# Side-chain changes in a nanobody directed at a bacterial acetyltransferase

A protein surface that mixes charged and nonpolar groups poses a chemical problem: a binder must cover the nonpolar ones without stripping water from charges it cannot pair. The site considered here, on the [ribosomal protein bS18]-alanine N-acetyltransferase of a Marinimicrobia bacterium, is such a surface, formed mostly by loops and strands. The binder is a 112-residue nanobody. All complexes are computed models, and all binding outcomes are predicted from them rather than measured.

Target sequence: MIIRIGSINDLNQIYQIEQLCFLGSPWPLKMIQQELLDKNDRKTWIIESDKIIVGYCMVRLVPKEIHLINMAVIPSQQKMGIGQKLLNHFLDNTPPKTSVFLEVKRSNFPAINLYLNTGFEEIAVHEKYYSDGEDAIVMCLKI

Starting nanobody: EVQLVESGGGLVQAGGSLRLSCVASGITIKNRTVAWYRQPPGNERDWVATIKKGKTYYADSVKGRFTVSRDNAKNTLYLQMNSLEPEDTATYYCWDFLESIWGQGTLVTVSS

This is the structural model for those sequences.
């Protein structure tokens, strides 16, 4: 498996994965496109096998902070350590003394456990954050 | 290949000034988020300054003394350091967010 930085050429594969992973609340195509086109304060990490994208994470940089704003692994590759590998690669390429923030659905126990095992801590709850009315858990890791 | 090469470091008396340069190749630094970090002897790299979309950001310890700027024609990032203090002694690195790459570093020594 290869981890690389994504580009606009990856738009269609990422959009297909988004639809598979986030039933009922996927990001619109235009939103994904914006994350891939404007690269001056944002970046997408991609993990692929044989030129097939199996996961991605999207991050934005604010001075001293990085926000993990979207992360997905295709369902057939879940529980194979791909999410952990992708997250570790992103964190290893982040300067020391950087705070990393994310939001995750309260009901997404696999993702929450992944983030807890990585060293993220819950710091807040945003009530009714998602379009389906579910709360978001806000988590932070200080590198 | 993408490379960042820092230069302009050296020995300087407290209260003095230096200008560091970071020449980029393999990328165009125009409109990129690029930053200066420093690593004091025996310590981790600390953030110094960032330039992003024409805006500049500084660590509290250097605010008012250091200025980051960019010359797009020379594909070069600059760090102007004034009123230098012995605590500014470090190896200075430039860093590109998108490629997640560092330069080799340039040593600045500030003597009392």
């Amino acid at each position: 498996m290869i981890i690389r930085i994504g580009s606009i050429n990856d738009l269609n594969q990422i959009y297909q994965i988004e639809q598979l992973c986030f039933l009922g609340s996927p990001w619109p195509l235009k939103m994904i496109q914006q994350e891939l086109l404007d690269k001056n304060d944002r970046k997408t990490w991609i993990i692929e096998s044989d030129k097939i994208i199996v996961g991605y994470c999207m991050v934005r940089l604010v001075p001293k902070e990085i926000h993990l704003i979207n992360m997905a692994v295709i369902p057939s590759q879940q529980k194979m350590g791909i999410g952990q590998k992708l997250l570790n690669h992103f964190l290893d390429n982040t300067p020391p003394k950087t705070s990393v923030f994310l939001e995750v659905k309260r009901s997404n126990f696999p993702a929450i456990n992944l983030y807890l095992n990585t060293g993220f801590e819950e710091i807040a709850v945003h009530e009714k954050y998602y379009s389906d009315g579910e709360d978001a858990i806000v988590m932070c890791l200080k590198i | 290949e993408v490379q960042l090469v820092e230069s302009g470091g050296g020995l300087v008396q407290a209260g003095g000034s230096l200008r560091l340069s970071c020449v980029a190749s393999g990328i165009t630094i125009k409109n990129r988020t690029v930053a200066w970090y420093r690593q004091p002897p025996g310590n981790e790299r600390d953030w110094v300054a960032t330039i992003k979309k024409g805006k500049t950001y500084y660590a509290d310890s250097v605010k008012g003394r250091f200025t980051v700027s960019r010359d797009n024609a020379k594909n070069t990032l600059y760090l102007q350091m004034n009123s230098l203090e012995p605590e500014d002694t470090a190896t200075y690195y430039c860093w590109d967010f998108l490629e997640s790459i560092w330069g080799q570093g340039t040593l600045v020594t500030v003597s009392s």

Residues are numbered sequentially along each chain, not by an antibody convention. Every mutation is in the binder, and each variant is compared with the template, the best design so far.

(1) T50I replaces a threonine in the binder's CDR2 loop. The starting design has no reliable modelled pose, so no contacts can be assigned to T50. The predicted effect on binding is a large improvement, and the variant becomes the template. I50 only grazes target L61. Exchanging a hydroxyl for hydrocarbon may suit this nonpolar neighbour, but so light a contact does not explain the size of the gain.

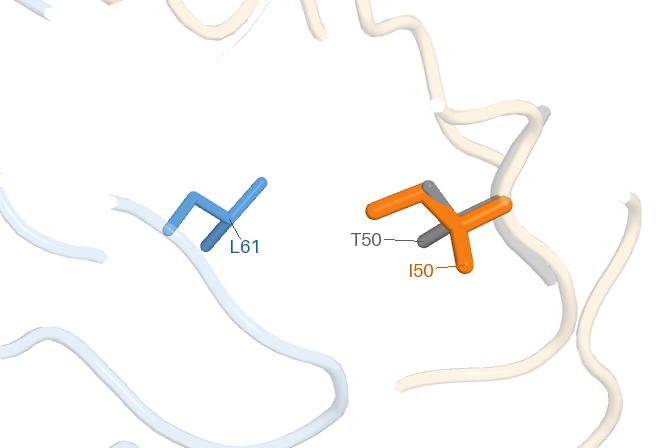
T50I beside target L61, with the old side chain in gray, the new one in orange and the target in blue. Only one of the repeated predictions is pictured each time, with dashes for its possible hydrogen bonds; some don't hold up in repeat predictions, and the text doesn't count them.

(2) K52R changes a CDR2 lysine that rests against target D41 and forms a salt bridge with it. The expected effect on affinity is strongly detrimental, and the template keeps K52. The variant has no dependable pose. Arginine preserves the positive charge, so the difficulty may lie in accommodating its broad guanidinium group.

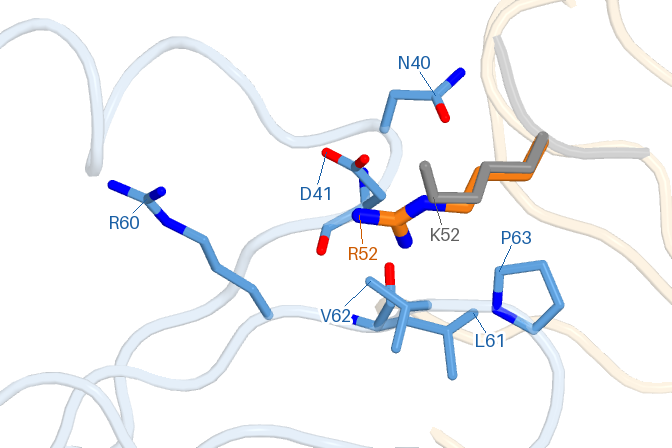
K52R laid onto the template's pose, near target N40, D41, L61, V62 and P63.

(3) F97Y adds a hydroxyl to a CDR3 phenylalanine that lies against target D41, R42, K43 and L61, and whose backbone hydrogen-bonds to K43. With this mutation, the binder is predicted to bind far less readily, and F97 stays. No convincing complex emerges. The ring probably occupies a close-fitting space with no room or partner for a hydroxyl.

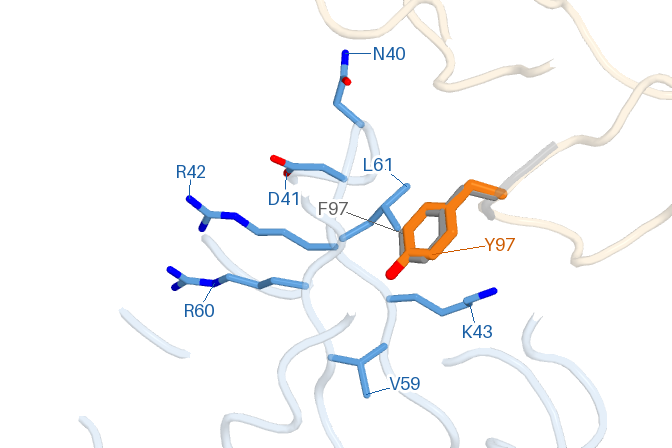
F97Y among target D41, R42, K43, V59 and L61.

(4) F97L puts a branched aliphatic side chain in place of the same ring, which contacts target D41 through K43 and L61. Judged against the template, the computed effect on binding is a large reduction, and the mutation is dropped. The binder's placement again becomes uncertain. Hydrophobicity alone seems insufficient, since leucine lacks the reach and flat face of phenylalanine.

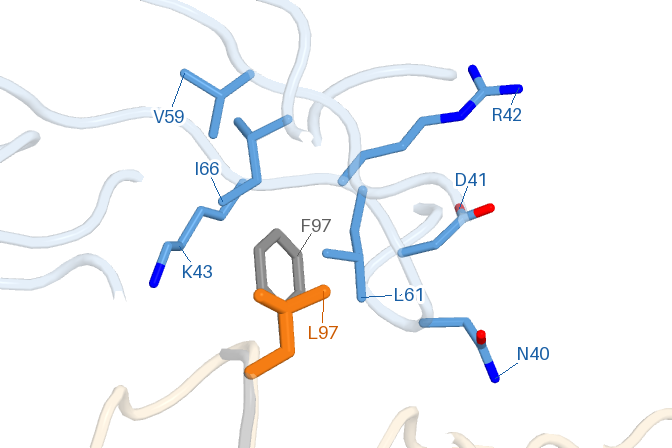
F97L laid onto the template's pose, near target D41, R42, K43, L61 and I66.

(5) R32K alters a CDR1 arginine that only brushes target N40. Essentially no effect on affinity is expected, and the template retains R32. K32 makes glancing contact with target K39 and N40. Neither side chain is much engaged here, which probably makes the exchange easy to tolerate.

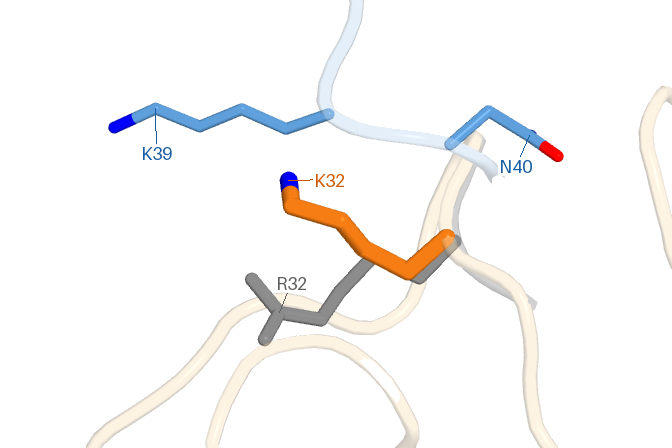
R32K beside target K39 and N40.

(6) W95V shrinks a CDR3 tryptophan that lies against target P95. The binder is now predicted to bind far less readily, so W95 is kept. The models give no trustworthy pose for the variant. Aromatic faces pair well with proline rings, and valine probably cannot supply a comparable surface.

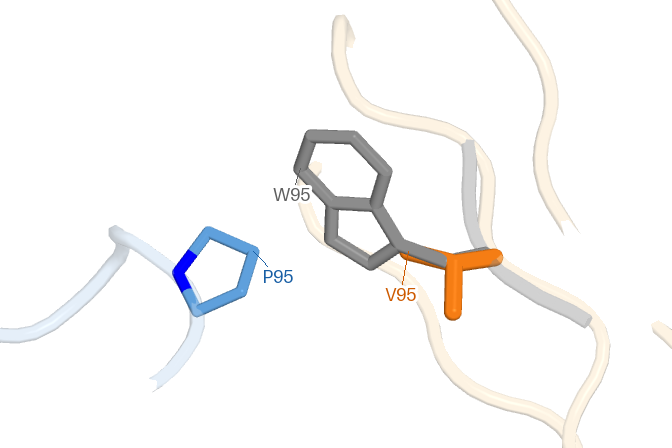
W95V laid onto the template's pose, beside target P95.

(7) S100V replaces a CDR3 serine that hydrogen-bonds to target K43 and to the backbone of target N93, against which it also sits. The predicted effect on binding is a large reduction, and the template is unchanged. No well-defined complex remains. Valine cannot form side-chain hydrogen bonds, and its added bulk may crowd a position suited to a small polar group.

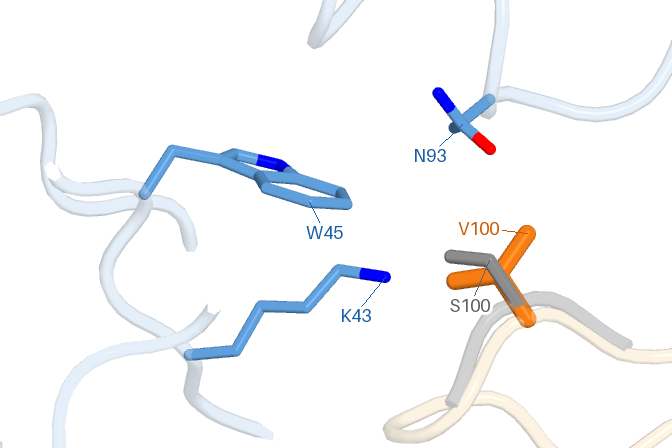
S100V laid onto the template's pose, near target K43, W45 and N93.

(8) W95L substitutes leucine for the CDR3 tryptophan that covers target P95. The modelled effect on affinity is strongly detrimental, and W95 again stays. This variant also lacks a reliable pose. Leucine is larger than valine yet shares its outcome, suggesting that the position needs the breadth or aromatic character of the indole.

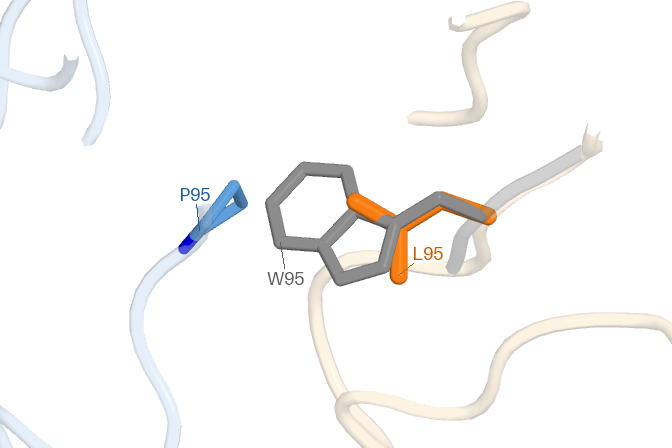
W95L laid onto the template's pose, beside target P95.

(9) L98F enlarges a CDR3 leucine that leans on target K39. Carrying this mutation, the binder is predicted to bind far more readily, and the variant becomes the template. F98 keeps the K39 contact, reaches target I5 and K43, and hydrogen-bonds to K43 through its backbone. Binder R32 also settles against K39. The ring probably helps by spanning the isoleucine and the hydrocarbon stems of the lysines, which are nonpolar despite their charged tips.

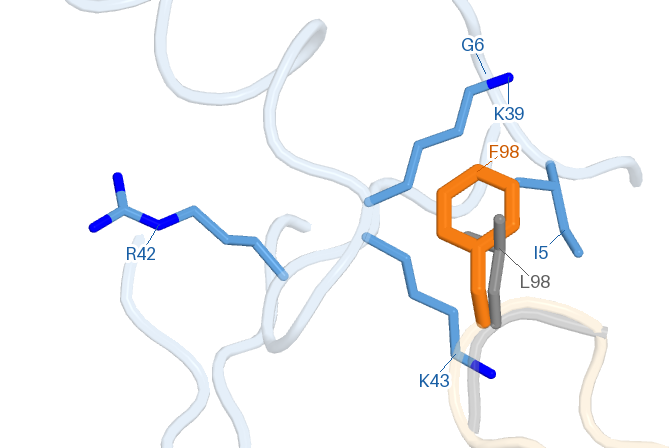
L98F among target I5, G6, K39, R42 and K43.

(10) F97R introduces a charge in place of the CDR3 ring that contacts target D41, R42, K43 and L61. Relative to the template, the computed effect on binding is a large reduction, and F97 is retained. No pose can be assigned with confidence. Although arginine could in principle pair with D41, it gives up the phenyl ring's packing and may be repelled by R42 and K43.

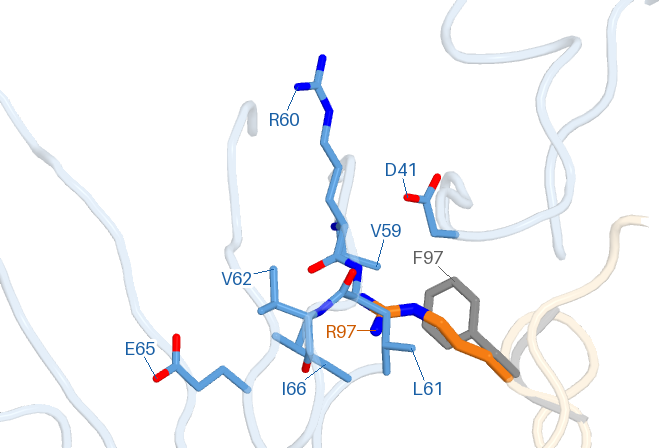
F97R laid onto the template's pose, near target D41, V59, L61, E65 and I66.

(11) R32S shortens the CDR1 arginine, which now lies against target K39 with their like charges close together. The expected effect on affinity is detrimental, and R32 stays. S32 merely skims target N40, while binder T33 gains packing against N40 but loses a backbone-to-backbone hydrogen bond with it. Any relief of repulsion appears to be outweighed, perhaps because serine surrenders the K39 contact and leaves the loop more flexible.

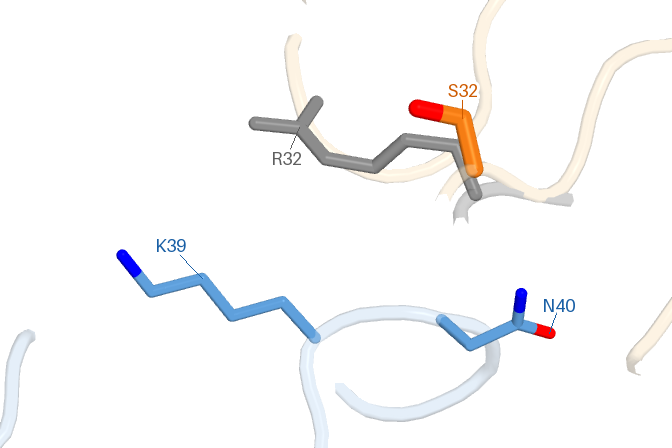
R32S beside target K39 and N40.

(12) K52L removes the charge from the CDR2 lysine that touches target D41 and forms a salt bridge with it. The binder is now predicted to bind more readily, and this variant becomes the template. L52 still contacts D41 and adds target V62 and P63. The salt bridge is lost, as are binder T33's backbone-to-backbone bond with target N40 and binder K53's packing on N40. The new nonpolar contacts plausibly outweigh these losses, since a surface salt bridge competes with water and often contributes little.

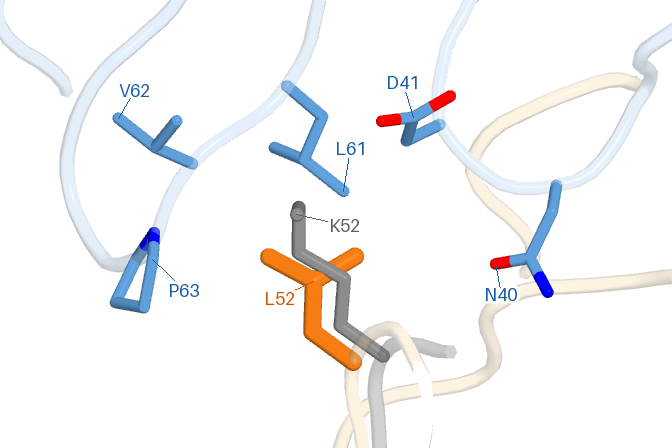
K52L among target N40, D41, L61, V62 and P63.

(13) I50Y places an aromatic ring at the CDR2 position where isoleucine lightly touches target L61 and P63. The predicted effect on binding is about neutral, so I50 is kept. Y50 rests on P63, and binder L52 gains contact with L61. The added packing brings no clear benefit, which the contacts do not explain.

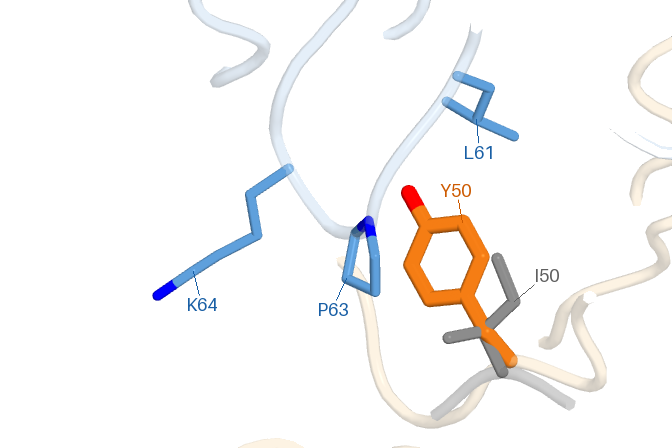
I50Y near target L61, P63 and K64.

(14) R32P puts proline in place of the CDR1 arginine that presses against the like-charged target K39. No appreciable effect on affinity is expected, and the template stands. P32 only grazes target N40, but other contacts shift. Binder I29 meets K39, the backbone of binder K30 hydrogen-bonds to N40, and binder L52 reaches target L61. Binder T33 loses a hydrogen bond to N40 and its contact with L61. These gains and losses may roughly cancel.

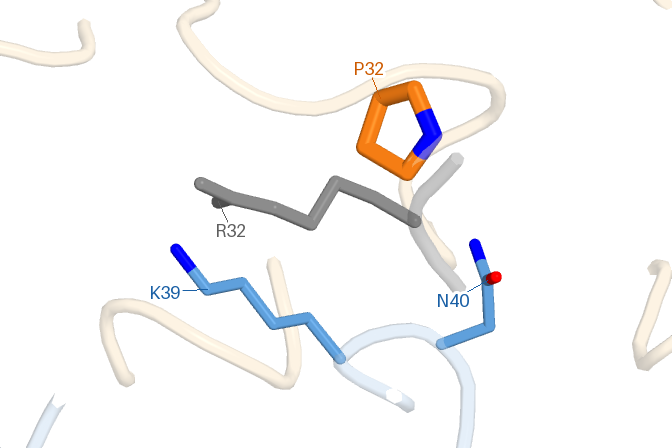
R32P beside target K39 and N40.

(15) S100Y enlarges the CDR3 serine, which in this template hydrogen-bonds to target K43 and sits against target W45 and N93. With tyrosine there, the binder is predicted to bind less readily, and S100 is retained. Y100 contacts target K43, W45, F90, N93 and T94 and hydrogen-bonds to T94. However, the serine's bond to K43 disappears, as does the bond from binder F97's backbone to K43. The wider contact apparently fails to repay the disruption around this lysine.

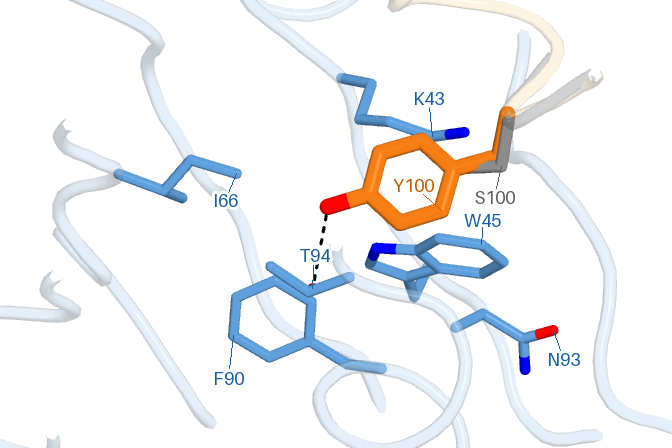
S100Y among target K43, W45, F90, N93 and T94.

The best design overall is variant 12, which carries T50I, K52L and L98F. It is predicted to bind far better than the starting nanobody, and its interface is modelled with confidence.

Final nanobody: EVQLVESGGGLVQAGGSLRLSCVASGITIKNRTVAWYRQPPGNERDWVAIILKGKTYYADSVKGRFTVSRDNAKNTLYLQMNSLEPEDTATYYCWDFFESIWGQGTLVTVSS

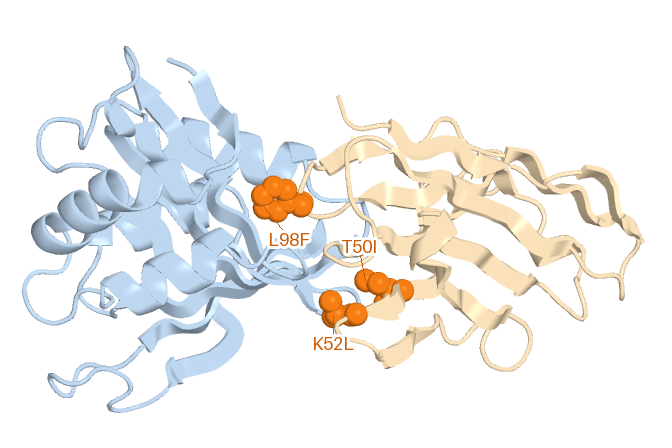
The whole final complex, with the target in pale blue, the binder in pale orange and the side chains of I50, L52 and F98 as orange spheres.

For this target, the predictions favor an aromatic CDR3: binder W95 over target P95, F97 against target D41 through K43 and L61, and F98 across target I5, K39 and K43. They also favor a small polar side chain at binder position 100, where serine joins the backbones of F97 and F98 in hydrogen-bonding to K43. In CDR2, they prefer leucine to a basic residue at position 52, and isoleucine or tyrosine to threonine at position 50. Position 32 in CDR1 is more permissive, accepting arginine, lysine or proline.

Other modelled contacts are untested by mutation. They include hydrogen bonds from binder T33 to target N40, salt bridges from binder K53 and D46 to target D41 and K97 respectively, and framework packing on target P95 and P96. The predictions argue against trading W95 for a smaller aliphatic residue, replacing F97 even with tyrosine, enlarging S100, or placing arginine at position 52 or serine at position 32.